The target was argininosuccinate lyase from Alphaproteobacteria.

Target sequence: MRYGFAALLATVVASPALAEDLVFTLVNESSHTIVEMYVSPVEQEDWGENILTVEEVAPGTGGDVTIADGLDVCDYDIRLVSAEGGDTNVTQNLCEMTTLTVSD

Starting antibody Fv, numbered sequentially along each chain: VH: EVQLVQSGAEVKKPGESLKISCKGSGYDFTNYTIGWVRQMPGKGLEWMGMIKPVVLYAYYSEKFKVQVTISADKSISTAYLQWSSLKASDTAMYYCARELLTFGDKSGYWGQGTLVTVSS VL: DIVMTQTPLSLSVTPGQPASISCRSSQSVLFNVYTNSLHWYLQKPGQSPQLLIYEASYRASGVPDRFSGSGSGTDFTLKISRVEAEDVGVYYCMQYYPRTYTFGQGTKVEIK

Predicted structure:
Amino acid sequence: MRYGFAALLATVVASPALAEDLVFTLVNESSHTIVEMYVSPVEQEDWGENILTVEEVAPGTGGDVTIADGLDVCDYDIRLVSAEGGDTNVTQNLCEMTTLTVSD
Amino acid sequence: EVQLVQSGAEVKKPGESLKISCKGSGYDFTNYTIGWVRQMPGKGLEWMGMIKPVVLYAYYSEKFKVQVTISADKSISTAYLQWSSLKASDTAMYYCARELLTFGDKSGYWGQGTLVTVSS
Amino acid sequence: DIVMTQTPLSLSVTPGQPASISCRSSQSVLFNVYTNSLHWYLQKPGQSPQLLIYEASYRASGVPDRFSGSGSGTDFTLKISRVEAEDVGVYYCMQYYPRTYTFGQGTKVEIK
Repeated sequence: MRYGFAALLATVVASPALAEDLVFTLVNESSHTIVEMYVSPVEQEDWGENILTVEEVAPGTGGDVTIADGLDVCDYDIRLVSAEGGDTNVTQNLCEMTTLTVSD
Repeated sequence: EVQLVQSGAEVKKPGESLKISCKGSGYDFTNYTIGWVRQMPGKGLEWMGMIKPVVLYAYYSEKFKVQVTISADKSISTAYLQWSSLKASDTAMYYCARELLTFGDKSGYWGQGTLVTVSS
Repeated sequence: DIVMTQTPLSLSVTPGQPASISCRSSQSVLFNVYTNSLHWYLQKPGQSPQLLIYEASYRASGVPDRFSGSGSGTDFTLKISRVEAEDVGVYYCMQYYPRTYTFGQGTKVEIK
């Protein structure tokens, strides 16, 4: 939304109707409290913004995550930030594998 | 028991091609990035690039992006580092390493190294 | 590219004495106020590098508590409270911010 409006009237920014949102289930089976989540297509260098809409994902909990970046791609890097220390990066085809389980 | 086992030492002449390997075991190979690190004789460590096996996408440091090819074969849990035409300056120890970004596993995993000697 | 600068490049220590190694990055490696994207490695003679400290301050599995890391942003320090003979080798800091990797030059630690 913010990206396409201010750029150029003639830019070929895919409308939301050209690509469906990706939804996957995050299952936190780790002992860590997840406080931030970033998703990025594997070909991009930047992580973008934190997409976690809740304050945290506690150990033993989970929920659905929606990626609404307007892109028609499947392969994503997912960065998870732990309140107890440590990041984890996972690469996944989110079109085929719709559950991401994080464990110790 | 996570292990990275690299192919054996190589003695080559300038102009020859070479492909060395790094086989991962004891974990889901497709889920973790494999990096390649060069160490020239008597010198420090240099990051060369990495590959994401799940999607077979390779990243390169600017210094190495035209000198080597990084690839993987998911079916045998193996990453590769490849030269089309070796130079004497490619003489070095080459390590593979698994990316350390996991909550529960606080160990770093490195291969044993592959010594490549390029001389006339 | 982020440049990592280590000081000193060489260090000779009497057994049982402390040692301190500095690593400075050319720009901050702090990811979103939580994670200093910096690891410390030891390469013992004839061996592969091994992880000592991850994310600036956390000890890797099996690393003795005489090793500690500190710092944030651009300035980082590895300390060995009492150097032992098995600690000889070359110590490297490495940054991974935001997604690329760069090693420092290395600090060779020897026993006097």

All structures and binding effects described here, however plausible, were computed rather than measured.

The first mutant carried VL T100->L, at a CDR-L3 position where the threonine made no lasting contact with the target. The mutation seemed to leave predicted affinity intact, and the starting design remained the running best. The leucine found no stable partner either, which probably explained the lack of effect.

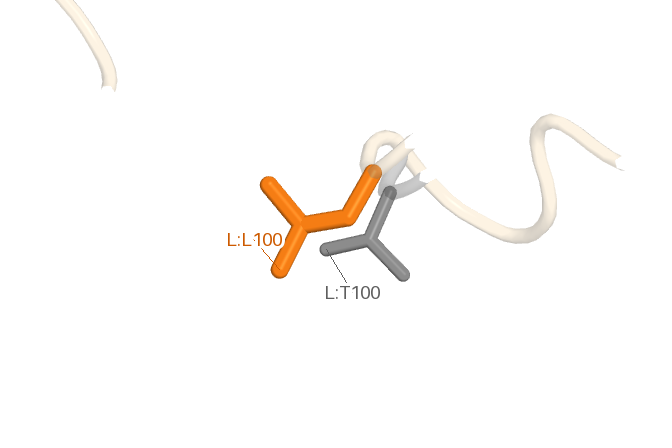
VL T100->L, with the old side chain in gray and the new one in orange; target residues, blue in close-ups, were too distant to be drawn here. Throughout, dashed lines are the polar contacts of just the one model drawn; some don't hold up in repeat predictions, and the text doesn't count them.

VH Y57->E replaced a CDR-H2 tyrosine that rested against target E43. Given this mutation, the antibody was predicted to bind far worse. The mutant could not be placed reliably on the target, so its contacts were unknown. A carboxylate beside target E43 would plausibly have been repelled, besides giving up the packing surface of the ring.

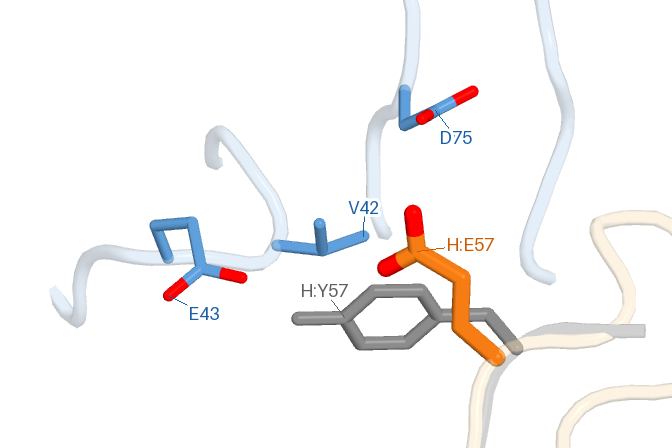
VH Y57->E near target V42, E43 and D75, with the old binder superimposed on the new pose.

VH F103->N altered a CDR-H3 residue that nestled among target H32, I34, L80, S82, D87, T88 and V102, with its backbone hydrogen-bonded to H32. The mutation left the modelled hold on the target far looser than that of the running best. No dependable binding mode emerged. Asparagine was probably too small and polar for this partly hydrophobic pocket.

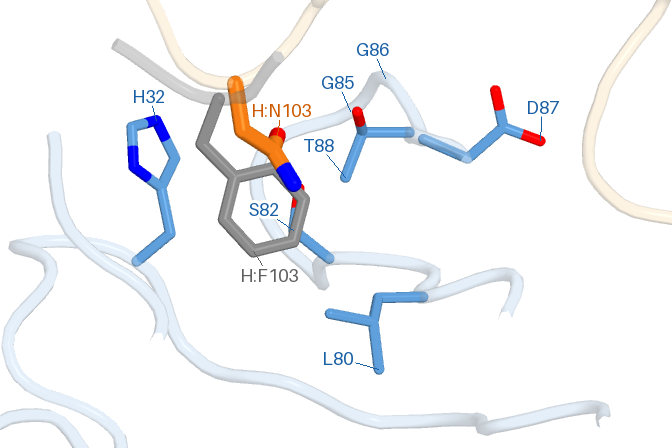
VH F103->N among target H32, L80, S82, D87 and T88.

VH Y57->D put a short acidic side chain in place of the ring lying against target E43. This mutant was predicted to bind much less tightly than the running best. Its position on the target was uncertain, as with glutamate. Both results suggested that an acid was unwelcome here, although neither separated the added charge from the loss of the ring.

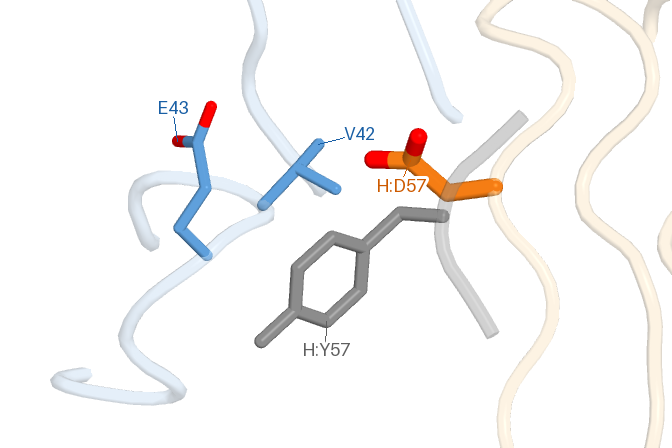
VH Y57->D beside target V42 and E43.

VL F31->Y added a hydroxyl to a CDR-L1 ring that contacted target Y38, W47 and R79. The mutant's computed affinity was about the same as that of the running best, and the mutation was not kept. Tyrosine preserved the packing and added a hydrogen bond to the backbone of target G48, which may only have repaid the cost of removing water from the hydroxyl.

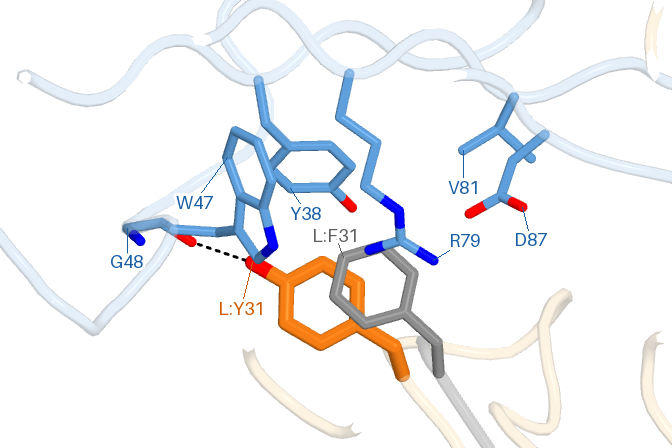
VL F31->Y with target Y38, W47, G48 and R79.

VL P98->F replaced a CDR-L3 proline that only grazed target W47 and R79. It appeared to leave predicted affinity essentially unchanged and was not carried forward. The phenylalanine merely brushed target E45 and D46. Elsewhere, hydrogen bonds formed from VH K52 to target T91, VH Y59 to target D77 and VL S37 to target R79. The contacts did not explain why these brought no benefit.

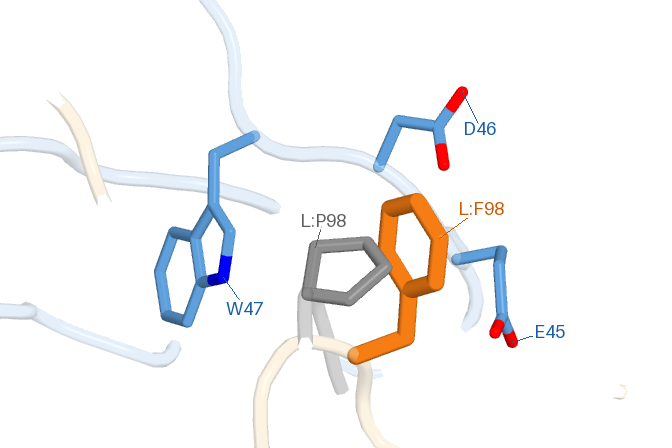
VL P98->F near target E45, D46 and W47.

VH E99->K reversed the charge of a CDR-H3 residue that hydrogen-bonded to target N89. With this mutation, the antibody was expected to bind worse. Lysine scarcely reached N89, and a new hydrogen bond from VL R99 to the backbone of target P41 apparently did not compensate. The amide of target N89 probably favored an acceptor, which a lysine side chain could not supply.

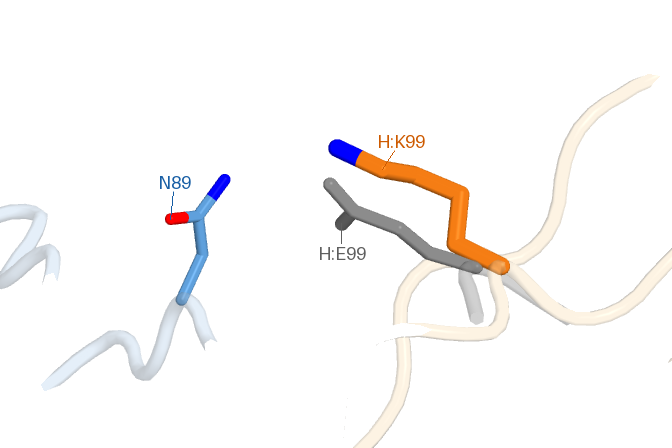
VH E99->K beside target N89.

VH V55->R exchanged a CDR-H2 valine that sat against target D75 and T91. It left the predicted grip on the target much weaker than that of the running best. No reliable complex was obtained. Although a positive charge might have suited target D75, arginine was perhaps too bulky for the space that valine occupied.

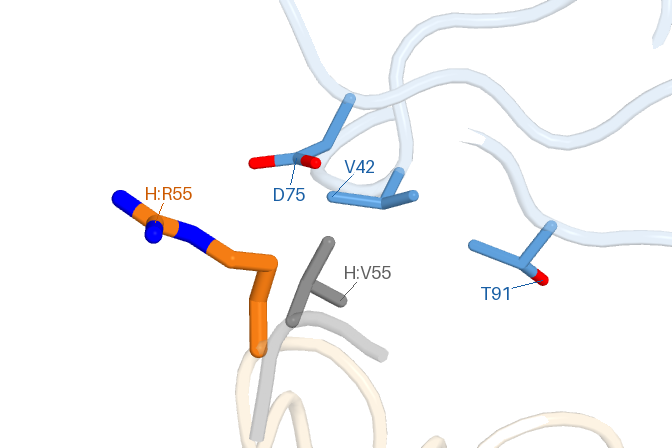
VH V55->R with target V42, D75 and T91.

VH G104->K placed a long side chain at a CDR-H3 position in marginal contact with target D104. The mutant was predicted to bind about as tightly as the running best and was set aside. Lysine only skimmed target S103 and D104, at the end of the chain, and probably stayed mostly in solvent.

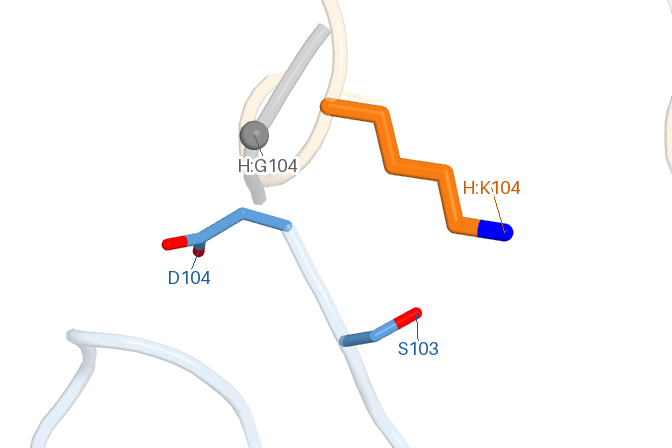
VH G104->K near target S103 and D104.

VL P98->Q introduced an amide where the proline lightly touched target W47 and R79. The mutant's computed affinity was higher, and it became the running best. Glutamine packed against target D46 and hydrogen-bonded to the backbone of target W47. Hydrogen bonds also formed from VH Y59 to target D77, and from VL S37 and the VL Y97 backbone to target R79. Because the VH Y59 and VL S37 bonds had also accompanied the neutral phenylalanine, the gain more likely came from the glutamine's own contacts, perhaps helped by VL Y97.

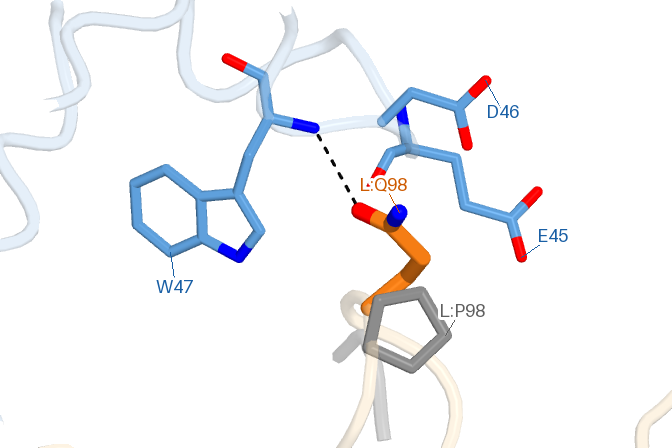
VL P98->Q near target E45, D46 and W47.

VL R99->K changed the neighboring CDR-L3 residue. The arginine formed a salt bridge with target D77, lay against target W47, and hydrogen-bonded to target S40 and the Q44 backbone. The mutation seemed to enhance predicted affinity and joined VL P98->Q in the running best. Lysine retained those interactions, packed against target Q44 and E45, and gained a hydrogen bond to the target P41 backbone. Its main chain also bonded to that of target E45, while a main-chain bond between VH T102 and target D87 was lost. The compact ammonium group probably fitted this target loop better than the broad guanidinium.

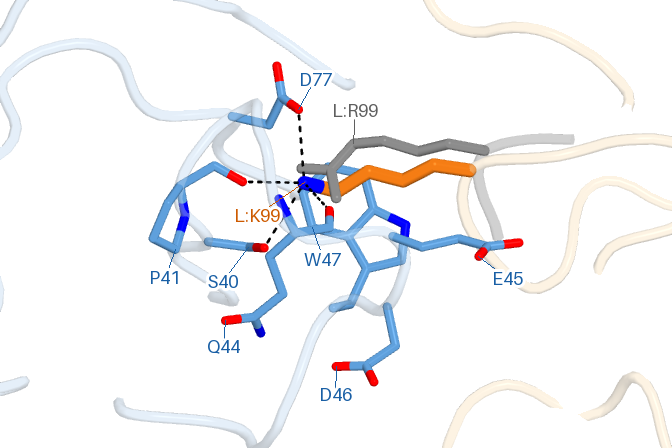
VL R99->K with target S40, P41, Q44, E45, W47 and D77.

VH F103->H substituted an imidazole for the phenyl ring surrounded by target H32, I34, L80, S82, D87, T88 and V102. Given histidine, the antibody was predicted to bind far worse. The new residue lost the pocket contacts and made only glancing contact with target V90. Together with the asparagine result, this suggested that the pocket needed a large nonpolar group and that aromaticity alone was insufficient.

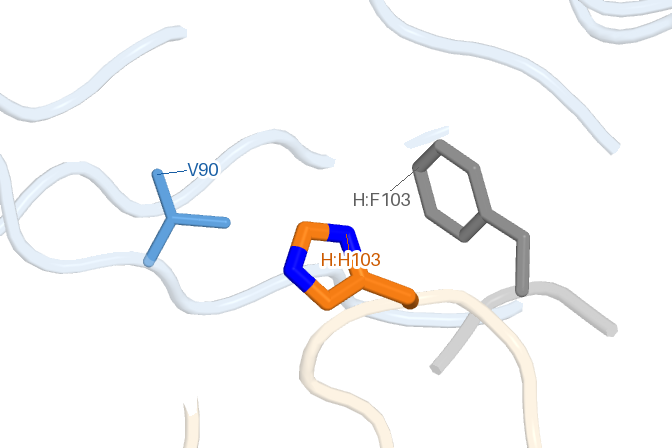
VH F103->H near target V90, with the old binder superimposed on the new pose.

VL T100->L was then made in the background of VL P98->Q + R99->K, where the threonine touched and hydrogen-bonded to target E45. The mutation left the modelled hold on the target tighter, and this mutant became the running best. Leucine gave up the hydrogen bond but still packed against E45. VH T102 regained its main-chain bond with target D87, and VL F31 reached target V81. The same mutation had been neutral at first, so the adjacent changes had presumably brought this position close enough for a larger nonpolar side chain to matter.

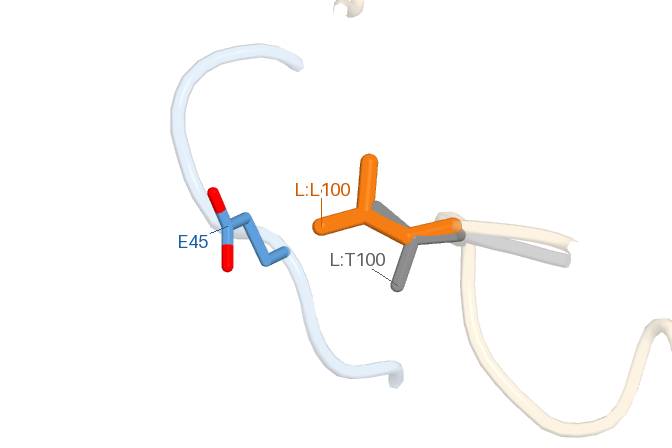
VL T100->L beside target E45.

VL Y58->F removed the hydroxyl from a CDR-L2 tyrosine that hardly touched target E84 and G85. This mutant was expected to bind about as tightly as the running best, and tyrosine was retained. Phenylalanine made no persistent contact, consistent with a peripheral position that contributed little.

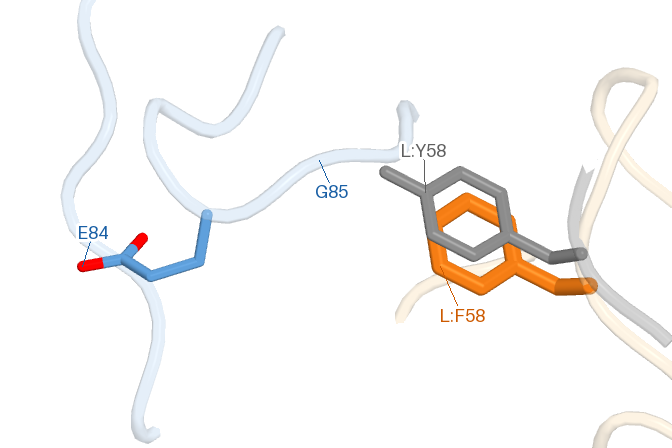
VL Y58->F near target E84 and G85.

VL L100->P replaced the CDR-L3 leucine resting on target E45. The mutant's computed affinity was far lower than that of the running best. Proline had no stable contact with the target. VH Y59 lost its hydrogen bonds to target D77 and the V42 backbone, and VL F31 lost contact with target V81. A new salt bridge from VL K99 to target E45 and packing of VL Y58 against target G85 apparently did not offset these losses. The constrained proline backbone may have reshaped CDR-L3 and shifted the wider interface.

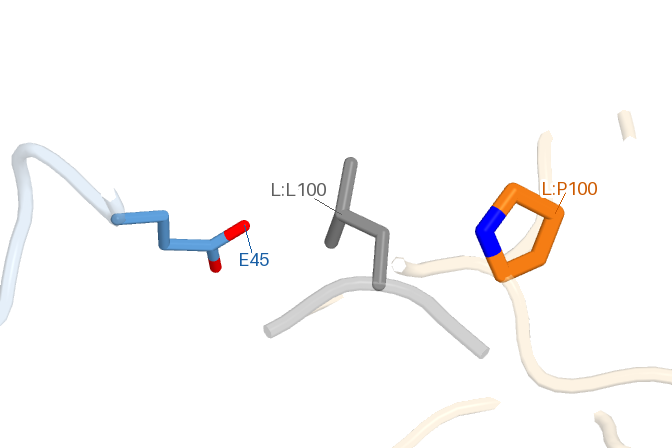
VL L100->P beside target E45.

The best design overall carried VL P98->Q + R99->K + T100->L, with VH unchanged. It was predicted to bind far better than the starting design, and its interface was modelled with confidence.

Final sequence: VH: EVQLVQSGAEVKKPGESLKISCKGSGYDFTNYTIGWVRQMPGKGLEWMGMIKPVVLYAYYSEKFKVQVTISADKSISTAYLQWSSLKASDTAMYYCARELLTFGDKSGYWGQGTLVTVSS VL: DIVMTQTPLSLSVTPGQPASISCRSSQSVLFNVYTNSLHWYLQKPGQSPQLLIYEASYRASGVPDRFSGSGSGTDFTLKISRVEAEDVGVYYCMQYYQKLYTFGQGTKVEIK

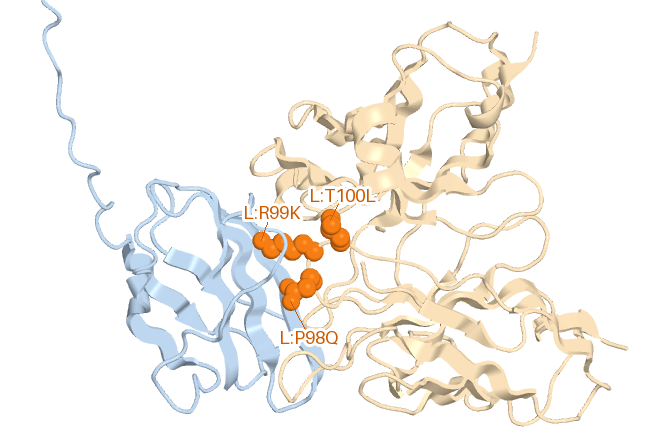
The final complex, with the target in pale blue, the binder in pale orange and the side chains that differed from the start as orange spheres.

On VH, the predictions favored a large hydrophobic ring at F103, filling the pocket around target H32, L80 and V102, and a hydrogen-bond acceptor at E99 facing target N89. In CDR-H2, they favored compact VH V55 against target D75 and T91, and uncharged, aromatic VH Y57 against target V42 and E43. VH K52 and Y59 also engaged target D77, although neither was varied.

On VL, either phenylalanine or tyrosine served at position 31, against target Y38, W47 and R79. The predicted gains came from matching CDR-L3 to the target stretch from S40 to W47. This called for an amide at VL 98 to bond with the target backbone, lysine at VL 99 to reach the backbone and pair with target D77, and, with those in place, leucine at VL 100 against target E45. The predictions disfavored acids at VH 57, smaller polar residues at VH 103 and proline at VL 100. Although the target surface was acidic, added positive charge brought no benefit at VH 104 and was unfavorable at VH 55 and VH 99.